# Fitting a helical minibinder to a Lachnospiraceae ATPase

Near the end of this target's sequence, a phenylalanine stands among alanine and isoleucine side chains, offering a binder a broad, greasy surface. The target is an ATPase from Lachnospiraceae, possibly just one domain of it, and the binder is an 81-residue miniprotein.

Target sequence: MDPIIDKITQIETATARILDDAAAQTKAQDQAYEEKVADYDREADKITADKLDKLKAELSVNRQKELQNLKTSAEQNLANLNHYYETNHEKLASQIFDSIIRK

Starting binder: SKIKELIELIKEAKDTLQELKIEIKKLAKQIKKLKKDPNGDKEEIEELEKALYNLIYKYIPTKNQEMKLKQMLIIAIADSQ

Backbone model:
Amino acid sequence: MDPIIDKITQIETATARILDDAAAQTKAQDQAYEEKVADYDREADKITADKLDKLKAELSVNRQKELQNLKTSAEQNLANLNHYYETNHEKLASQIFDSIIRK
Amino acid sequence: SKIKELIELIKEAKDTLQELKIEIKKLAKQIKKLKKDPNGDKEEIEELEKALYNLIYKYIPTKNQEMKLKQMLIIAIADSQ
Repeated sequence: MDPIIDKITQIETATARILDDAAAQTKAQDQAYEEKVADYDREADKITADKLDKLKAELSVNRQKELQNLKTSAEQNLANLNHYYETNHEKLASQIFDSIIRK
Repeated sequence: SKIKELIELIKEAKDTLQELKIEIKKLAKQIKKLKKDPNGDKEEIEELEKALYNLIYKYIPTKNQEMKLKQMLIIAIADSQ
């Protein structure tokens, strides 16, 4: 299947749905977009805050070992973030766009 | 220092994300308003939707970069201890 034809079909489908005049659907789509972005931001911020809290809470006996473990986990998280977003950027963008504009 | 640099880069990423969020919200609202208008210009709607997609497409990797900078900050703090 030609990726360019798939992208054109996707745009045409979104264009046809623009003429949908359901007022309640429009308001629900605005709220769904805002919630999806807020959820994404909340989850990302919570992960970072949780990691910092754990570092603080474990500042007691034998902290050097725990700091090395947290460093290793952060390095793994960096690798995971690279793979996840590089692999899923277009899919996520399309899903968020469709959520805002469509059905 | 490395830690201070990372904190500043995180602040810059957060500011950029906030600006993108505001622009995305405004553009989505404008598109919805035009779609309700029976005389709405279909070509303008298509142009605005293309712009909206581009903003969303930019938002995602920018959020990813902010999260990566936060992981790098954790590493830098661990290395400084």

That phenylalanine is the target's F97. In the starting model, the binder's second helix ran from there past target Y85 and L78 to L67. Both helices of the binder also touched an earlier stretch of the target, around Y33 to T48.

A script chose the edits, and each variant was built on, and compared with, the best design so far. Every structure here, and every gain, loss or tie, was computed rather than measured.

## Along the second helix

Q71->N + I74->M, late in the binder's second helix, was predicted to be neutral. The shorter asparagine kept glutamine's hydrogen bond to target N77 and its contact with L78, and added target A74 as the binder settled into a different position. Methionine lost isoleucine's contact with A74 and found no lasting partner. The starting design stayed in place.

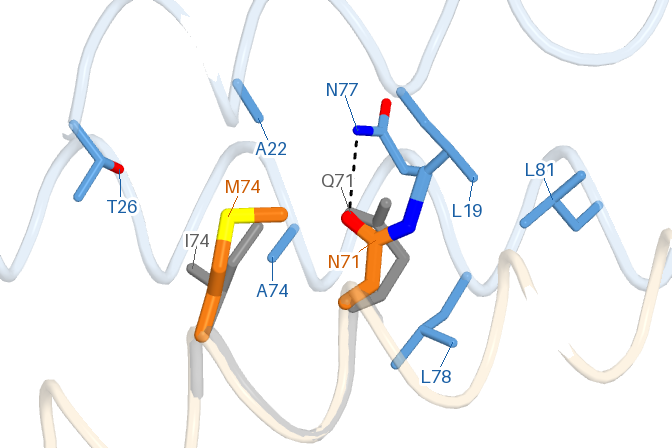
Q71->N + I74->M near target A74, N77 and L78, with the old binder laid onto the new pose, old side chains in gray, new ones in orange and target residues in blue. Here and below, any dashes link polar atoms that lie close in one sampled model; the text goes by what most predictions agree on, which may be fewer bonds.

Y53->M + M67->F was predicted to be deleterious and was dropped. Methionine 53 met the same target residues as the tyrosine, A93 and F97, while phenylalanine 67 kept target L81 and traded A44 for N77. Binder N64 gained target L81, but binder I60 left target H89, binder M72 left target L78, and binder K68 lost its hydrogen bond to target N82. The rigid ring may have disturbed its neighbors, though neither edit can be blamed separately.

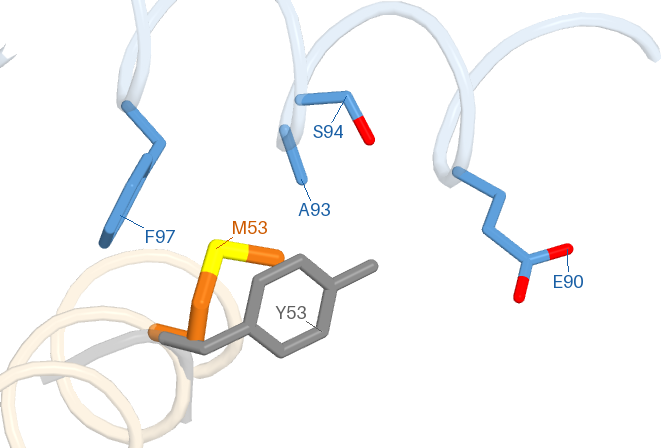
Y53->M beside target A93 and F97.

The pair Y57->F + Q71->M was also predicted to be deleterious. Phenylalanine 57 stayed against target E90 and added H89. Methionine 71 still lay against target N77 and L78 but could not make glutamine's hydrogen bond. Each edit removed a polar group beside a polar target residue, so either could have been responsible. The pair was discarded.

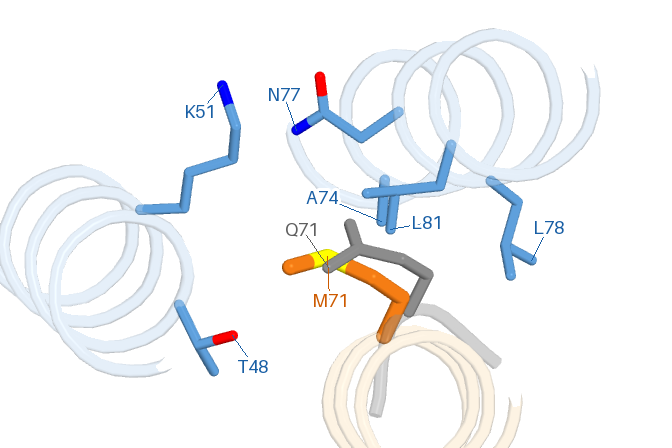
Q71->M beside target N77 and L78.

I74->L came out neutral in the prediction. Where the binder's isoleucine had rested on target A74, leucine only grazed that residue and target L70. So little changed overall that this contact probably contributed little. The isoleucine stayed.

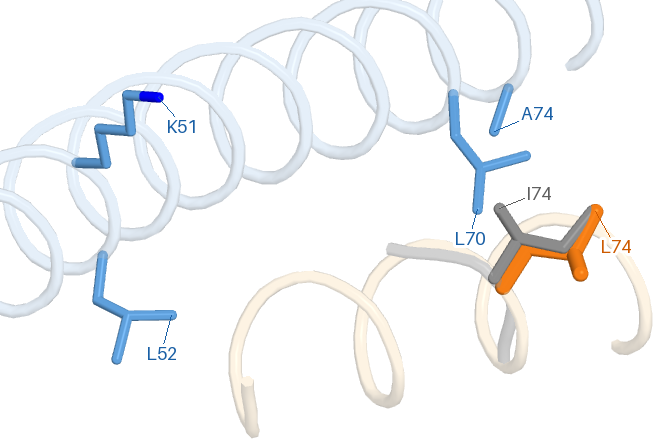
I74->L near target L70 and A74.

## Around target I96 and I100

For I56->L + Y59->M, both in the binder's second helix, the predicted effect was neutral. Leucine 56 kept target I96 and F97 and exchanged A93 for I100. Methionine 59 gave up the tyrosine's contact with target Y40 and its hydrogen bond to D41. Binder I60 also lost target I96, and binder K32 lost its hydrogen bond to the backbone of target I100. The contacts do not explain why these losses cost so little. Neither edit was kept.

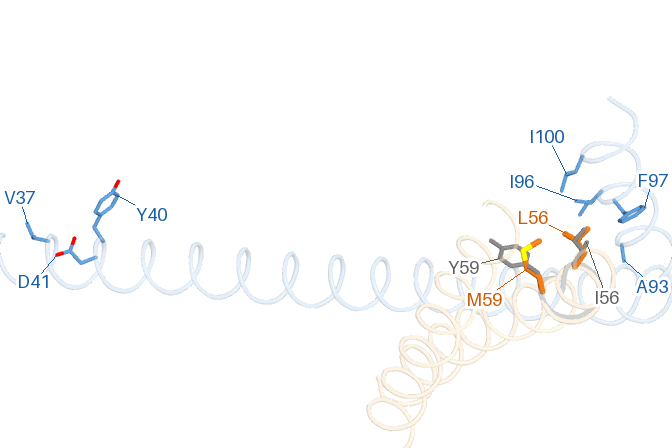
I56->L + Y59->M with target Y40, D41, I96, F97 and I100.

I24->T + I56->V, one edit in each binder helix, was likewise predicted to be neutral. Threonine 24 left target Y33 and merely brushed I100. The smaller valine 56 held target A93 and I96 but fell short of F97, and binder K32 again lost its hydrogen bond. Position 56 seemed to accept several aliphatic shapes, and the starting design remained the reference.

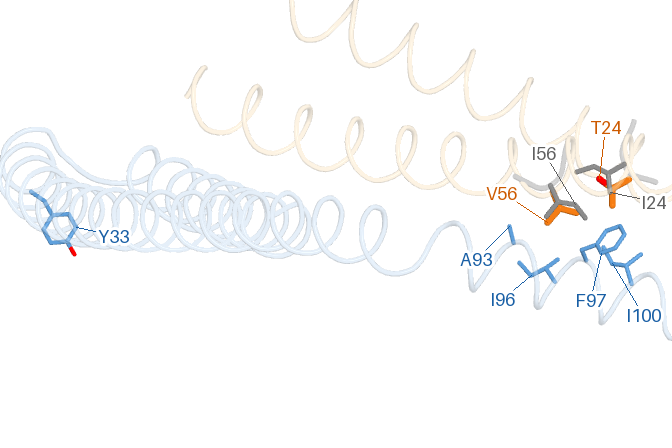
I24->T + I56->V with target Y33, A93, I96 and I100.

## The binder's tail and the target's L67 to Y85 stretch

E46->G + Q81->K was predicted to have a neutral effect. Binder position 46, in the second helix, had no stable partner before or after. At the binder's tip, lysine 81 kept the contact with target L67 and made a backbone hydrogen bond to target Q64, but brought its positive charge near target R63. The binder also moved, giving its K63 a salt bridge with target E12 and its M67 a contact with target I11. The gains and the repulsion may have cancelled, and the edits were left behind.

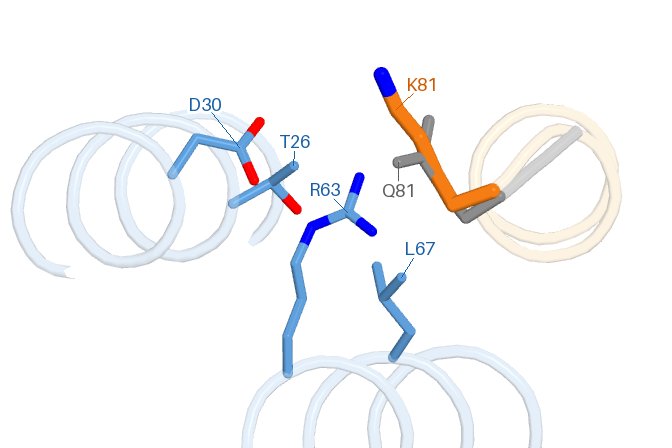
Q81->K near target R63 and L67, with the old binder laid onto the new pose.

K63->N + I75->N was predicted to be strongly deleterious and was rejected. The binder could no longer be placed reliably, so only the old contacts offer clues. Its K63 had lain against target Y40 and formed a salt bridge with D45, while its I75 had nestled among target K71, A74 and E75. Asparagine offers neither lysine's charge nor isoleucine's hydrophobic surface, and either loss could have mattered.

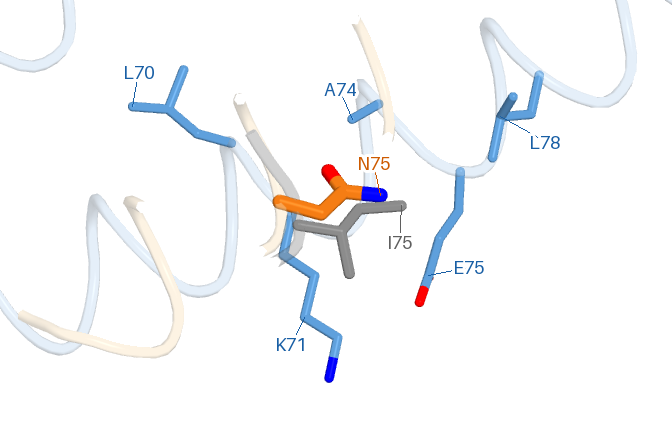
I75->N near target K71, A74 and E75, with the variant laid onto the earlier design's pose.

K35->R + N64->M had a neutral predicted outcome. In the first helix, arginine made fuller contact with target I101 than lysine had. In the second, methionine kept asparagine's contact with target Y85 and added L81. As the binder repositioned, however, its Y53 lost target A93 and its I60 lost target H89, perhaps offsetting the gains. The pair was not retained.

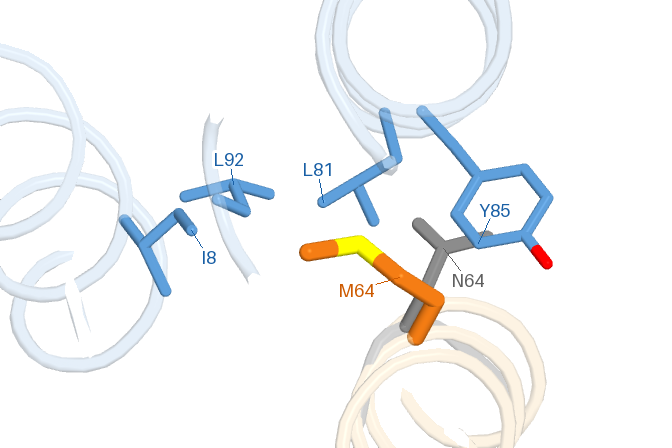
N64->M near target L81 and Y85, with the old binder laid onto the new pose.

A78->E, near the end of the second helix, was predicted to be strongly deleterious on its own. The binder's alanine had only skimmed target L67 and K71, yet with glutamate there was no trustworthy arrangement of the complex. Although the nearby lysine might look like a salt-bridge partner, a larger, charged group may fit poorly beside the leucine. Alanine stayed.

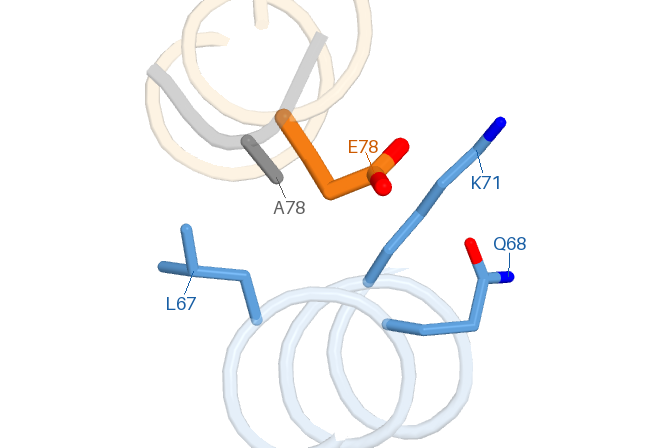
A78->E near target L67 and K71.

## The face from target L81 to F97

N64->F, in the middle of the second helix, was predicted to be beneficial. The binder's asparagine had touched only target Y85, whereas phenylalanine reached target L81, Y84, Y85 and L92. The binder adjusted its position, and its I60 lost target H89. A broad nonpolar ring plausibly filled this cluster of leucines and tyrosines better than a small amide could. This variant became the best design so far.

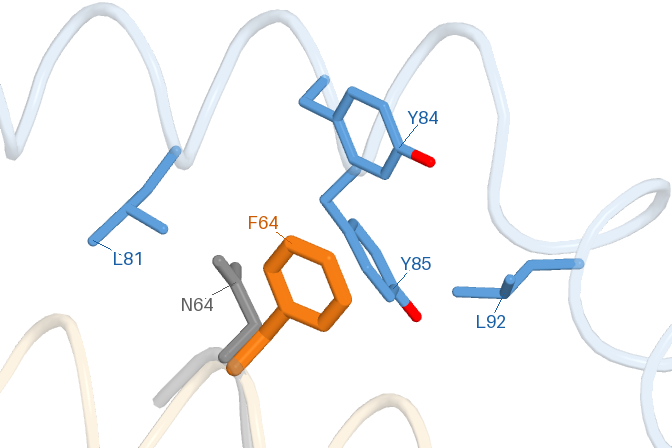
N64->F among target L81, Y84, Y85 and L92.

On that background, Y57->L + P61->A was predicted to be beneficial too. Binder Y57 had been touching and hydrogen-bonding to target E90, and leucine turned instead to target A93. Alanine 61 kept the contact that proline had been making with target Y85. Leucine may suit the nonpolar surface, and replacing a proline, which cannot donate a backbone hydrogen bond, may have steadied the helix. The credit cannot be divided, and both edits were carried forward with F64.

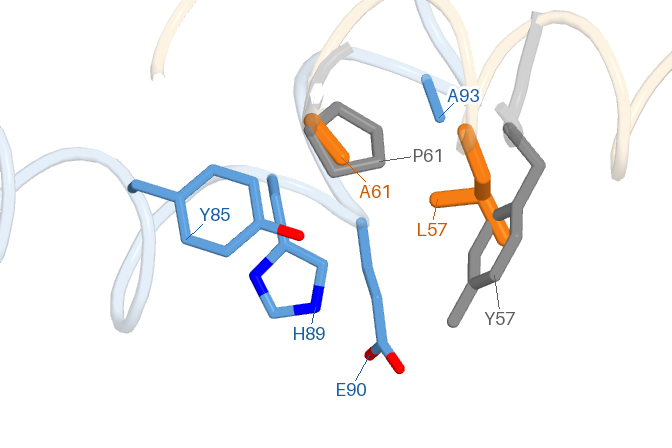
Y57->L + P61->A near target Y85, E90 and A93.

Y53->F + F64->L was predicted to be deleterious. Phenylalanine 53 kept target A93 and F97 and added S94, while binder K32 gained target I101. Leucine 64 held target L81 and Y85 but missed Y84, and binder K68 lost target L81. Losing the ring at 64 is the likelier cause, given its earlier benefit, although this pair did not isolate it. Both edits were dropped.

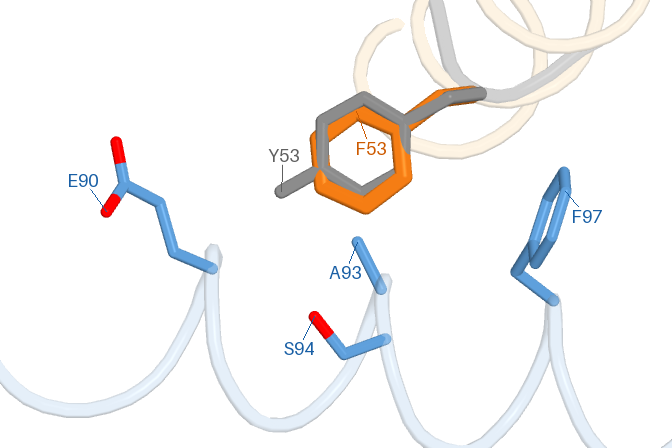
Y53->F beside target A93, S94 and F97.

Y53->I alone was predicted to be neutral. The binder's isoleucine kept target F97 and let go of A93, and binder K32 picked up target I101. An aromatic ring was apparently dispensable here, but the tyrosine stayed because nothing was gained.

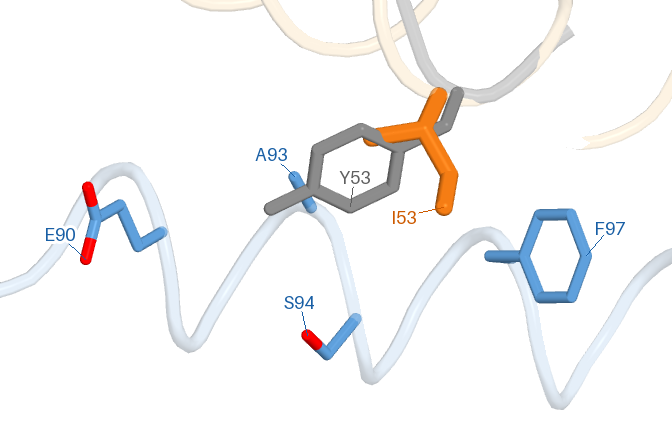
Y53->I near target A93 and F97.

## Beside target N77 and H89

L57->Y + Q71->L was predicted to be deleterious and was set aside. The restored tyrosine 57 gave up target A93 to touch and hydrogen-bond with target H89. Leucine 71 stayed against target N77 and L78 and reached L19, but lost A74 and the hydrogen bond to N77. Binder M72 also slipped off target L78. The variant both undid part of an earlier gain and made position 71 nonpolar, so the cause remained uncertain.

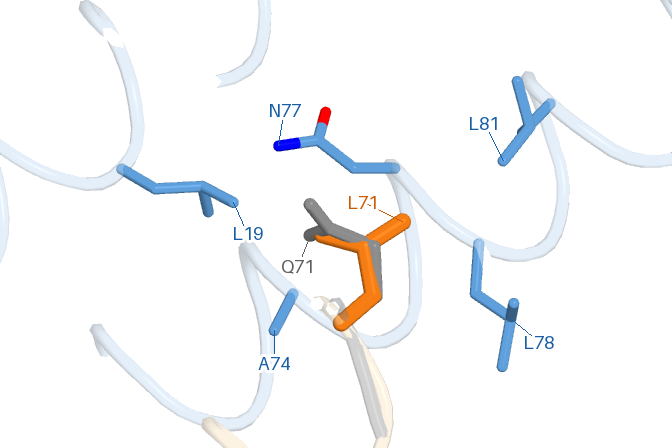
Q71->L near target L19, N77 and L78, with the old binder laid onto the new pose.

Q71->E was predicted to be neutral, and glutamine was retained. The binder's glutamate stayed against target N77 and L78 while losing A74 and the hydrogen bond to N77. That bond therefore seemed inessential, and its loss alone is a weak explanation for the setbacks with methionine and leucine. Polarity may have mattered more, or the accompanying edits at 57 may have done the harm.

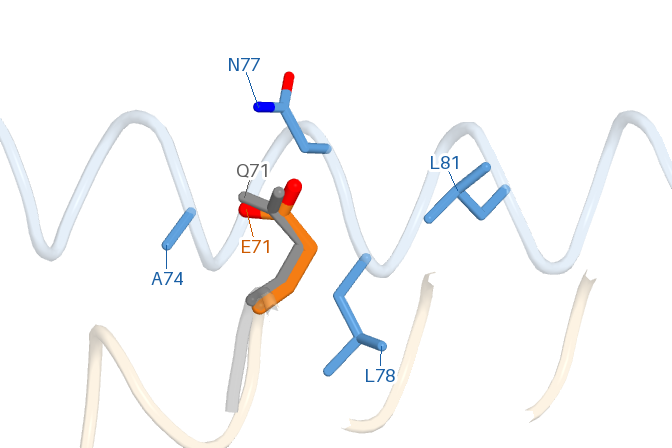
Q71->E beside target N77 and L78.

## What this target wants

The best design overall combined Y57->L + P61->A + N64->F and was predicted to be far better than the start, with a confidently modelled interface.

Final binder: SKIKELIELIKEAKDTLQELKIEIKKLAKQIKKLKKDPNGDKEEIEELEKALYNLILKYIATKFQEMKLKQMLIIAIADSQ

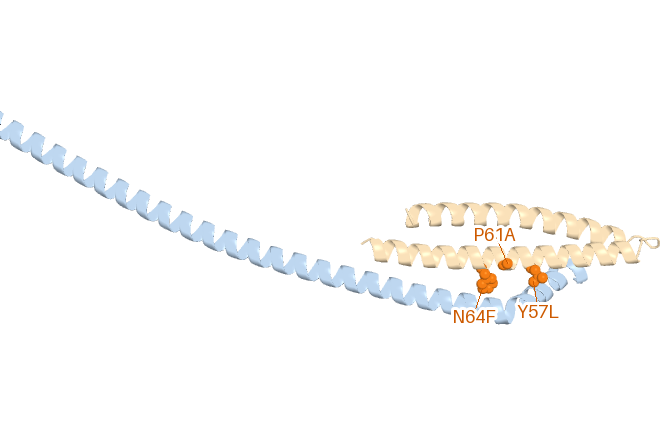
The whole final complex, with the target in pale blue, the binder in pale orange and the side chains that differ from the start as orange spheres.

The predictions favor a long, largely hydrophobic helical face laid along the target from L67 to I101. The clearest preference is for a large aromatic side chain at binder position 64, against target L81, Y84 and Y85. Next to it, they favor leucine at 57 together with alanine at 61, flanking binder I60 on target Y85, L92, A93 and I96. Binder L52, Y53 and I56 cover the patch around target F97, where 53 and 56 tolerated some other hydrophobic shapes.

Toward the tail, the modelled interface mixes nonpolar and polar contacts. Binder M67, M72 and I75 line the target helix, while binder K68, Q71 and D79 pair with target N82, N77 and K71. The predictions favor keeping position 71 polar, with the caveat that nonpolar replacements were only tried in pairs, and they favor leaving 78 small and uncharged. Above all, they argue against glutamate at 78 and against putting asparagine at both 63 and 75.